# Side-chain recognition between a minibinder and an acyl-homoserine-lactone synthase

The target is an acyl-homoserine-lactone synthase from Hyphomicrobiales, one of a family of enzymes that make bacterial quorum-sensing signals.

Target sequence: MYRLRRRVFKERLDWTVSVSGDVELDVYDILSPTYLLVMTGAGKVAGSVRLLPTTGANMLADTFAILLGGEQPPCSERILESSRFCVDTELVFALNENGLNRVTFMLFAAMIEAGQAAGAEKIVTVTDTRMERVLRRAGWPLARIAEPQRLGETMALAGYLDGSDKSLAVMYRQAGIAGPVLVEPMAGRAVA

The site includes target strands T34–T40 and F85–D88, the helix bearing R102, V103 and M106, and the loop I177–P185. Such a surface offers both backbone hydrogen bonds and nonpolar side chains to the binder, a protein of 63 residues.

Starting design: SESFKLYLYLLTKEGPKASNYVDEDGEFRDATEEDLKKFTKEELWEGLEDFRKNRGKKKLLRF

Structure prediction before any mutation:
């Protein structure tokens, strides 16, 4: 039997934003997450995704544990959690006919690159069956932890995304780029 | 043009830590300090907040 965990933080009153018509401020944003962002040269955000370690508080373990089907929450330095993946479809279509694919697969590549730099072998996420189909067609199939469950109006599930070089190469090919998509400029930096 | 250029950032609380640049043809160059400093951390976080508010124009994937 799974228990819906309600979390009451001492700071909740200071960070709560109304859901109706407003941006909801996610309490997980106070945990110093990493964000991956795609920006246009004009300073507009075209897409983003959040990464959190599974060794601390995260959405799957602390909000969506029912999706684990009785399994223990992932908790490993080799596993990151992703959340809040989003792409601005109007903006990216205005860029060119391939803009949606490019931004999407650049973010996927960045997720794998950031995970590898942190020592992660895979990424865990909460999603739904519609997005699971999108990921499978993209060449990044989700390995289910448990069977999907109805949460509100969606069939939700948790699963793993592979963080290996094989999957990274797929993301580069789909984005039409040679990679890498994340580089730290430094003295003696190798030519890509 | 600047409107077709894409910059990817790894952003933390301390600001952007890594980046790269790609044009509309998918061409890269080596990342530079100039790329990393193109936007301040305040601009990047403000951009993210504005992006999240504009939910009606976005494809939201639940990751």
């Amino acid at each position: 039997m799974y228990r819906l965990r309600r979390r009451v933080f001492k700071e909740r009153l200071d960070w709560t934003v109304s859901v109706s018509g407003d941006v909801e401020l996610d309490v997980y944003d106070i945990l110093s997450p990493t964000y991956l962002l795609v920006m246009t040269g004009a300073g507009k955000v075209a897409g983003s995704v959040r990464l959190l370690p599974t060794t601390g508080a995260n959405m799957l373990a602390d909000t969506f544990a029912i999706l684990l089907g009785g399994e223990q929450p992932p908790c490993s330095e080799r596993i990151l959690e992703s959340s809040r993946f989003c792409v601005d479809t109007e903006l990216v279509f205005a860029l060119n006919e391939n803009g949606l694919n490019r931004v999407t697969f650049m973010l996927f590549a960045a997720m794998i690159e950031a995970g590898q730099a942190a020592g992660a072998e895979k990424i865990v996420t909460v999603t739904d069956t519609r997005m699971e189909r999108v990921l499978r067609r993209a060449g990044w199939p989700l390995a289910r932890i448990a069977e999907p469950q109805r949460l509100g109006e969606t069939m939700a599930l948790a699963g793993y995304l592979d963080g290996s070089d094989k999957s990274l190469a797929v993301m580069y090919r789909q984005a039409g780029i040679a990679g890498p998509v994340l580089v730290e400029p430094m003295a003696g930096r190798a030519v890509a | 043009s600047e409107s077709f250029k894409l910059y990817l950032y790894l952003l933390t609380k301390e600001g952007p830590k890594a980046s790269n640049y790609v044009d509309e043809d998918g061409e890269f160059r080596d990342a530079t300090e100039e790329d990393l400093k193109k936007f301040t951390k305040e601009e990047l976080w403000e951009g993210l907040e504005d992006f999240r508010k504009n939910r009606g124009k976005k494809k939201l994937l639940r990751f």

All structures and outcomes here are computed, so the rankings reflect predicted interfaces and not measured affinities. Each trial makes one substitution in the running best, initially the starting design, and is compared with it.

## Trial 1: L6E

The L6E design ranks worse and is set aside. L6, in the binder's first strand, lies against target V38, T40, R102, V103 and M106. Glutamate only grazes its neighbours, including target V38 and V103. A carboxylate is costly to remove from water, and this largely nonpolar patch probably offers little in return.

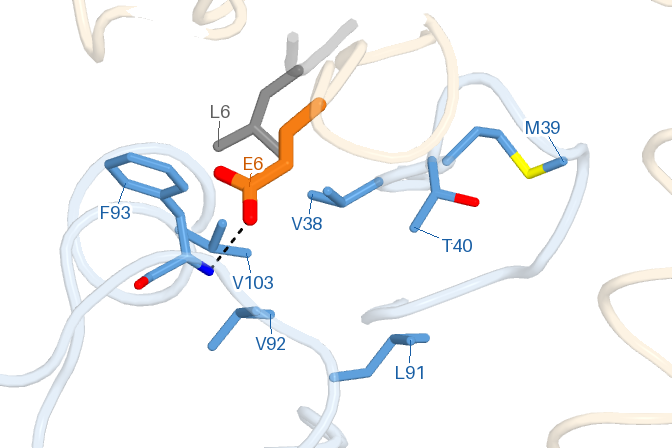
L6E near target V38, T40 and V103, with the old side chain gray, the new one orange and target residues blue. In every panel, a dashed line is a polar contact in that particular model; the description keeps to bonds found in a majority of the models.

## Trial 2: K5L

With K5L, the design is expected to be a weaker binder, so lysine stays. Either residue in this binder loop forms a backbone hydrogen bond with target G41, and leucine adds no contact of its own. Binder L8 loses touch with target V38 amid other gains and losses, but the contacts give no clear explanation.

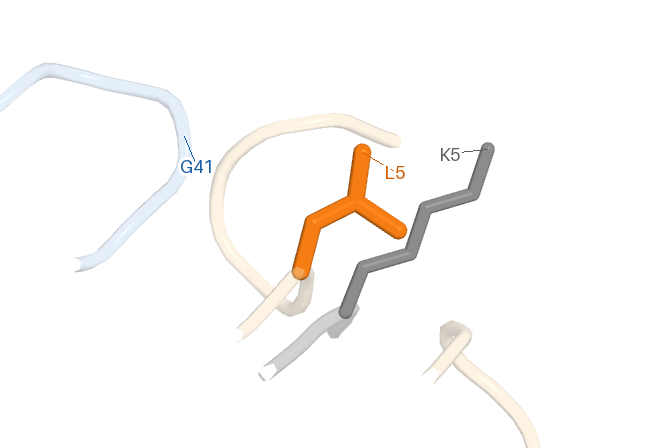
K5L beside target G41.

## Trial 3: F4S

F4S ranks better and becomes the running best. Phenylalanine in the binder's opening loop rests on target L95, which serine only brushes. Binder L6 now reaches L95 and leaves target R102. Removing the ring may let the neighbouring strand settle differently, although more distant contacts change too.

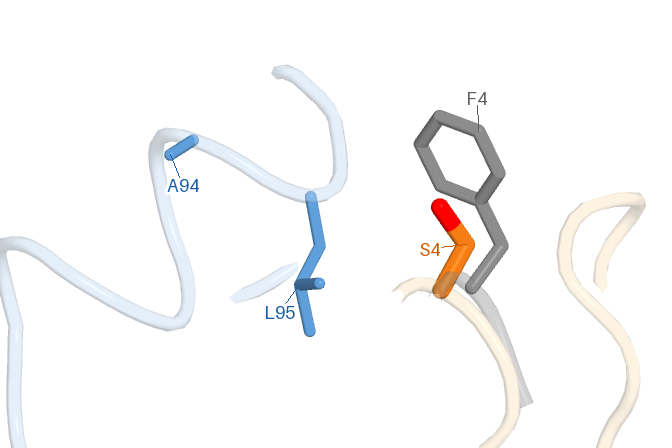
F4S next to target A94 and L95.

## Trial 4: L60F

The ranking is about the same after L60F, which is not kept. Leucine in the binder's last strand meets target V87 and D88, whereas phenylalanine meets C86. The larger side chain appears to exchange one contact surface for another of similar value.

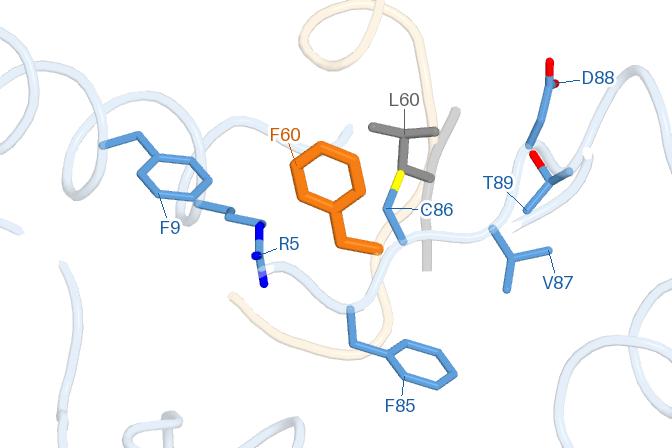
L60F along target F85, C86, V87 and D88.

## Trial 5: N20M

N20M ranks level with the running best, and asparagine remains. In a binder loop, N20 hydrogen-bonds to the backbone of target P180 and touches V181. Methionine gives up that bond, keeps V181 and adds target I177. The added nonpolar contact may offset the lost polar one.

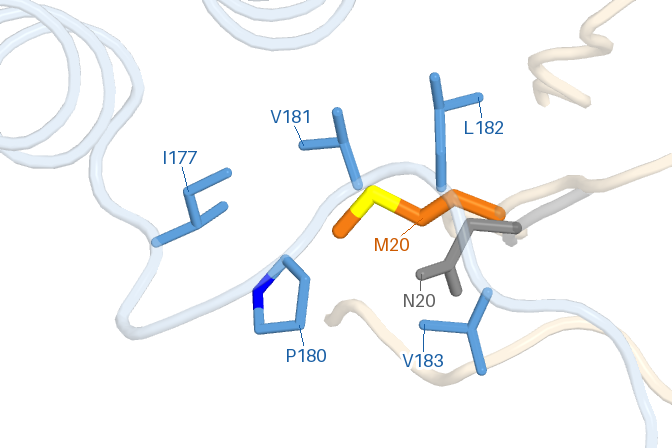
N20M with target I177, P180 and V181.

## Trial 6: R62F

Substituting R62F makes little difference to the ranking and is not carried forward. Arginine in the binder's last strand forms a salt bridge with target D22 and touches C86. Phenylalanine instead sits among target F85, M111, L135 and L161, with backbone bonds to R84 and F85. Meanwhile, binder K59 and L61 lose their backbone bonds to target T89 and V87, so the strand seems to rearrange without net benefit.

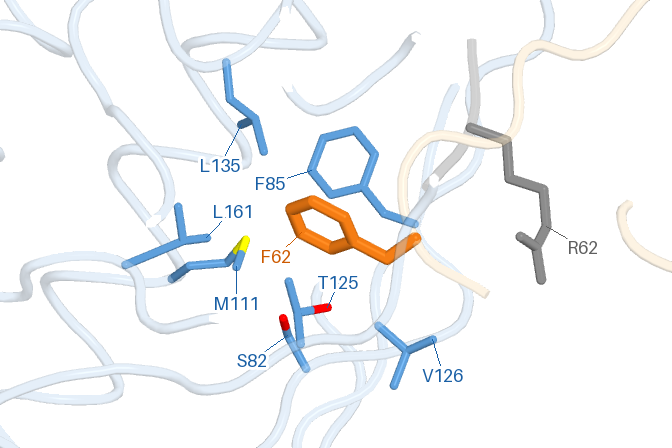
R62F near target F85, M111 and L135, with the old binder laid onto the new pose.

## Trial 7: E33L

E33L leaves the predicted binding essentially unchanged, and the running best stands. Glutamate in the binder's first helix scarcely reaches target P185, while leucine rests against it. Leucine suits a proline ring, but this contact is apparently too minor to matter.

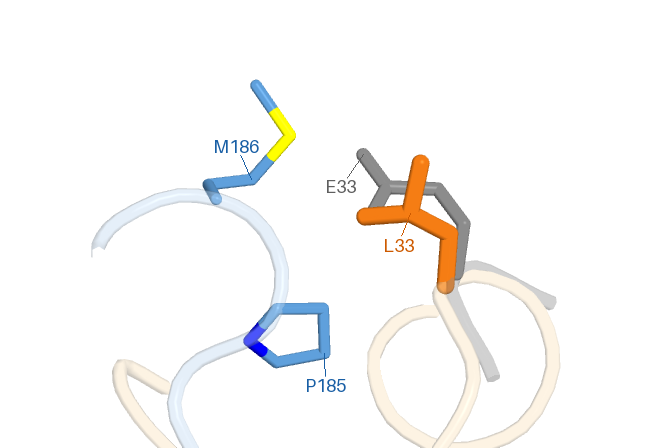
E33L beside target P185 and M186.

## Trial 8: N20D

The N20D design is expected to be a far weaker binder and is discarded. The loop residue loses its hydrogen bond to target P180 and its contact with V181, touching V183 instead. The pose shifts, and binder S19 loses its backbone bond to target V183.

Since methionine is tolerated here, the missing side-chain bond is an insufficient explanation. A negative charge near backbone carbonyls and nonpolar residues is the likelier problem.

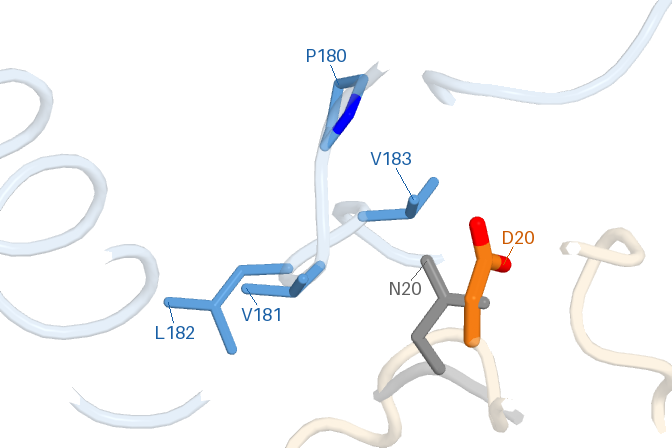
N20D alongside target P180, V181, L182 and V183.

## Trial 9: L44Q

L44Q ranks far worse, so leucine is retained. From the binder's second helix, L44 covers target L37 and M39, whereas glutamine reaches only M39. Binder L6 and L8 also lose contact with target L95 and M106, respectively. A polar amide probably disrupts the nonpolar packing over the same target strand that pairs with the binder's first strand.

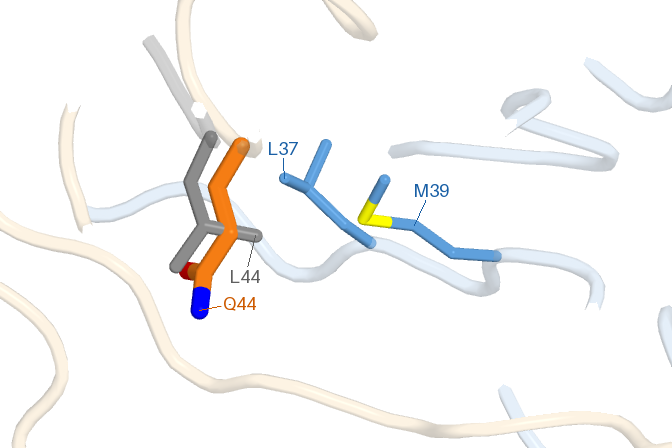
L44Q with target L37 and M39.

## Trial 10: R52L

With R52L the design ranks about the same, and arginine stays. R52, in the binder's second helix, hydrogen-bonds to the backbone of target E24 but lies near the like charge of target R84. Leucine does neither and leans on target Y35. Lost bonding, relieved repulsion and new packing may roughly cancel.

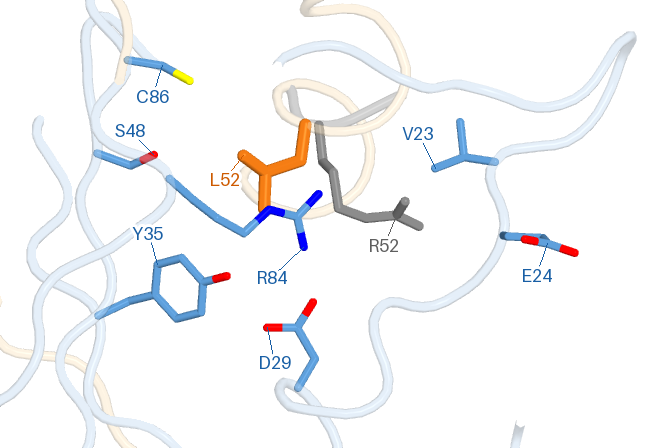
R52L among target E24, Y35 and R84.

## Trial 11: D23Y

The D23Y design is expected to be a stronger binder, and the substitution joins F4S in the running best. Aspartate in the binder's third strand has no lasting partner on the target, while tyrosine reaches target V103. Covering this nonpolar helix residue plausibly helps.

Wider adjustments may also count. Binder Y7, L11 and T12 gain contacts with target T40, L37 and T34, respectively, while binder L8 and A18 leave target L182.

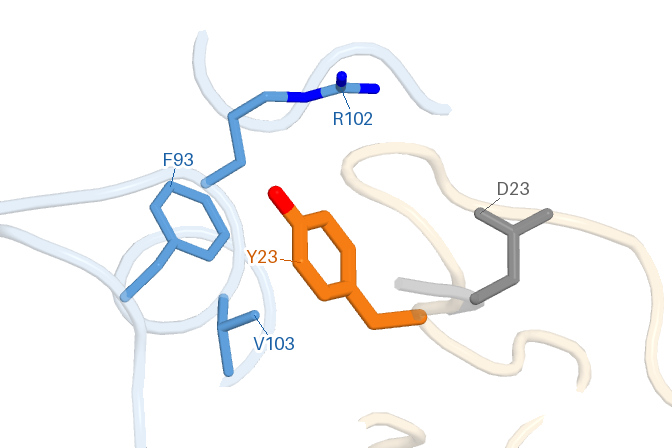
D23Y near target F93, R102 and V103, with the old binder laid onto the new pose.

## Trial 12: F39D

F39D ranks worse than the new running best and is dropped. Phenylalanine, in the loop between the binder's helices, lies across target M39, G41 and G43. Aspartate holds no persistent contact. A broad ring can cover methionine and the backbone that glycines leave exposed, a role that a short, charged side chain seems unable to fill.

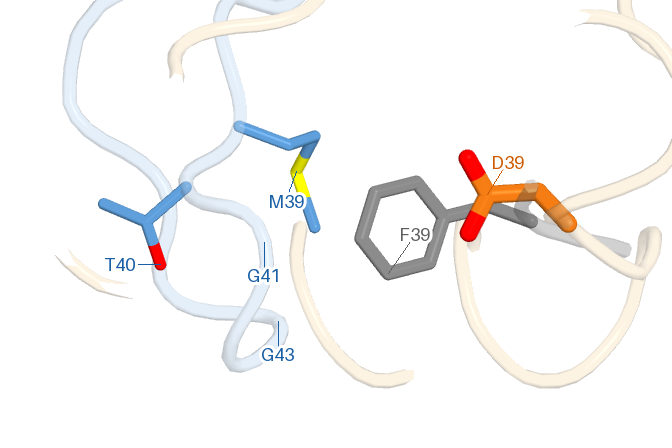
F39D beside target M39, G41 and G43.

## Trial 13: L60F

Repeated with binder Y23 present, L60F again ranks about the same and is not adopted. Here leucine in the last strand touches target C86 and D88, and phenylalanine keeps only C86. In neither background does the extra bulk appear useful.

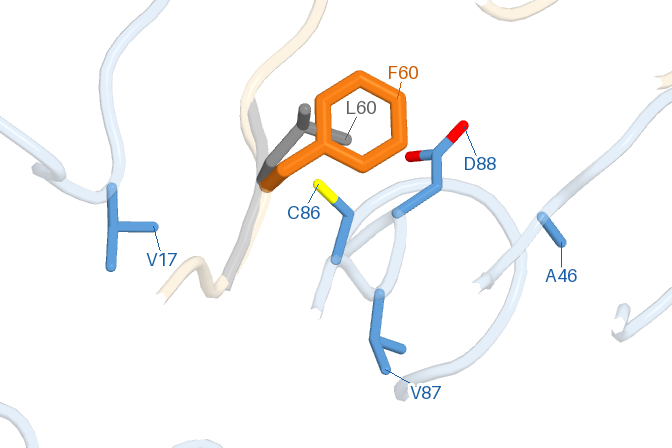
L60F next to target C86, V87 and D88.

## Trial 14: F28D

A weaker binder is expected from F28D, so phenylalanine remains. F28, in the binder's fourth strand, spans target R102, V103, M106, A175 and I177. Aspartate only skims target R102 and G176–A178, forming no salt bridge with the arginine. Losing the ring's broad nonpolar contact is the probable cost.

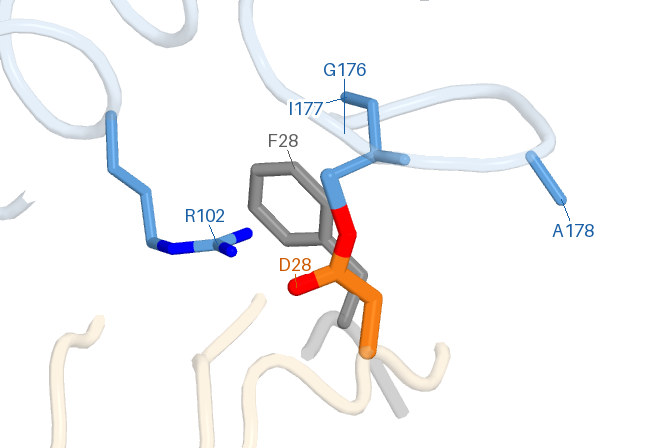
F28D near target R102 and I177, with the old binder laid onto the new pose.

## Trial 15: L61F

L61F ranks on a par with the running best and is left out. Both residues in the binder's last strand make a backbone bond to target V87 and touch M131. The ring adds target F85 and G99, but binder F63 loses its backbone bond to target R84, which may cancel the gain.

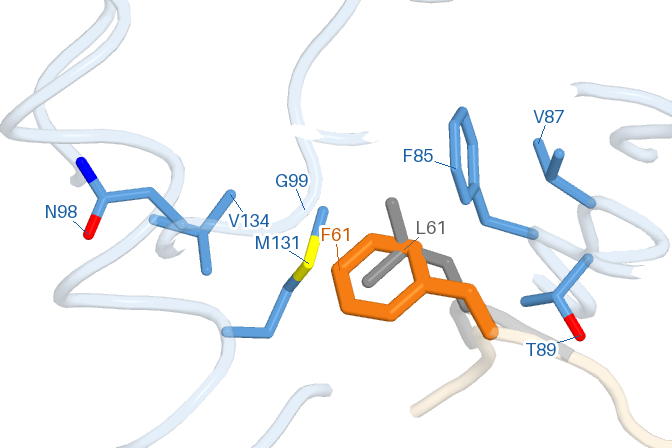
L61F among target F85, V87, G99 and M131.

## Trial 16: N54D

No appreciable change in rank follows N54D, and it is not kept. Neither residue at this position in the binder's second helix consistently touches the target. That probably explains why the exchange that is so costly at binder position 20 is tolerated here.

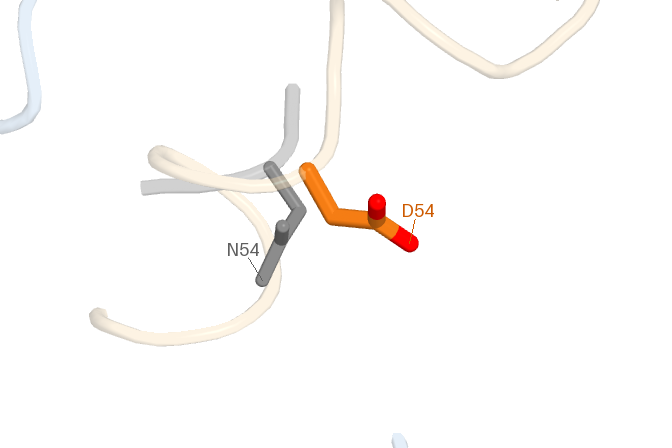
N54D, with no target residue close enough to be drawn.

## Trial 17: Y23L

The Y23L design is expected to bind about as well as the running best, which keeps its tyrosine. In the binder's third strand, tyrosine touches target V103, while leucine meets target N96, G99 and R102. The position therefore seems to benefit from a sizeable uncharged side chain that reaches the target, without requiring a ring or V103 itself.

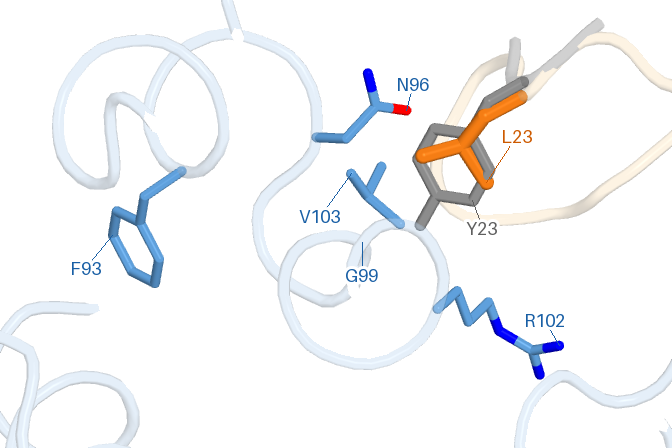
Y23L near target N96, G99, R102 and V103.

## The final design: F4S and D23Y

The overall best design carries F4S and D23Y. It ranks better than the start, and its interface is predicted with confidence.

Final sequence: SESSKLYLYLLTKEGPKASNYVYEDGEFRDATEEDLKKFTKEELWEGLEDFRKNRGKKKLLRF

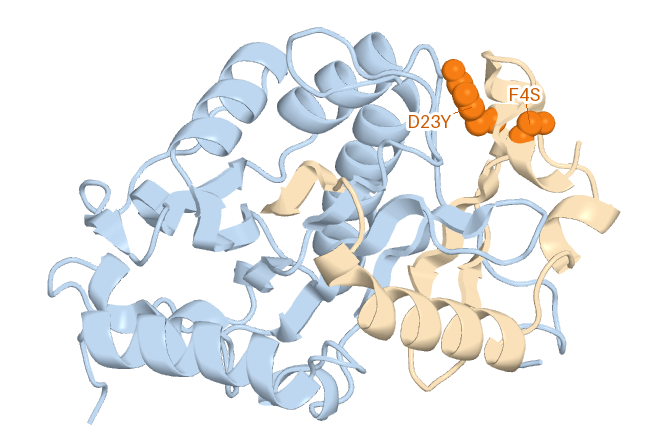
The final complex, with the target pale blue, the binder pale orange and the side chains changed by F4S and D23Y as orange spheres.

## What the target wants from a binder

The modelled interface rests on backbone pairing. Binder Y7, Y9 and L11 bond to target M39, L37 and Y35, binder A18 and N20 to target V183 and V181, and binder K59, L61 and F63 to the target's R84–T89 stretch.

Around this framework, the predictions favor nonpolar binder side chains: leucine at 6 against target V38 and V103, phenylalanine at 28 against target M106 and I177, and phenylalanine at 39 with leucine at 44 around target M39. They also favor serine over phenylalanine at binder position 4, lysine over leucine at 5, asparagine or methionine at 20, and tyrosine or leucine at 23.

The predictions most strongly disfavor aspartate at 20 and glutamine at 44, followed by acidic residues at 6, 28 and 39. Added hydrophobicity alone is not enough, since leucine at 33 or 52 and phenylalanine at 60, 61 or 62 alter contacts without improving predicted binding.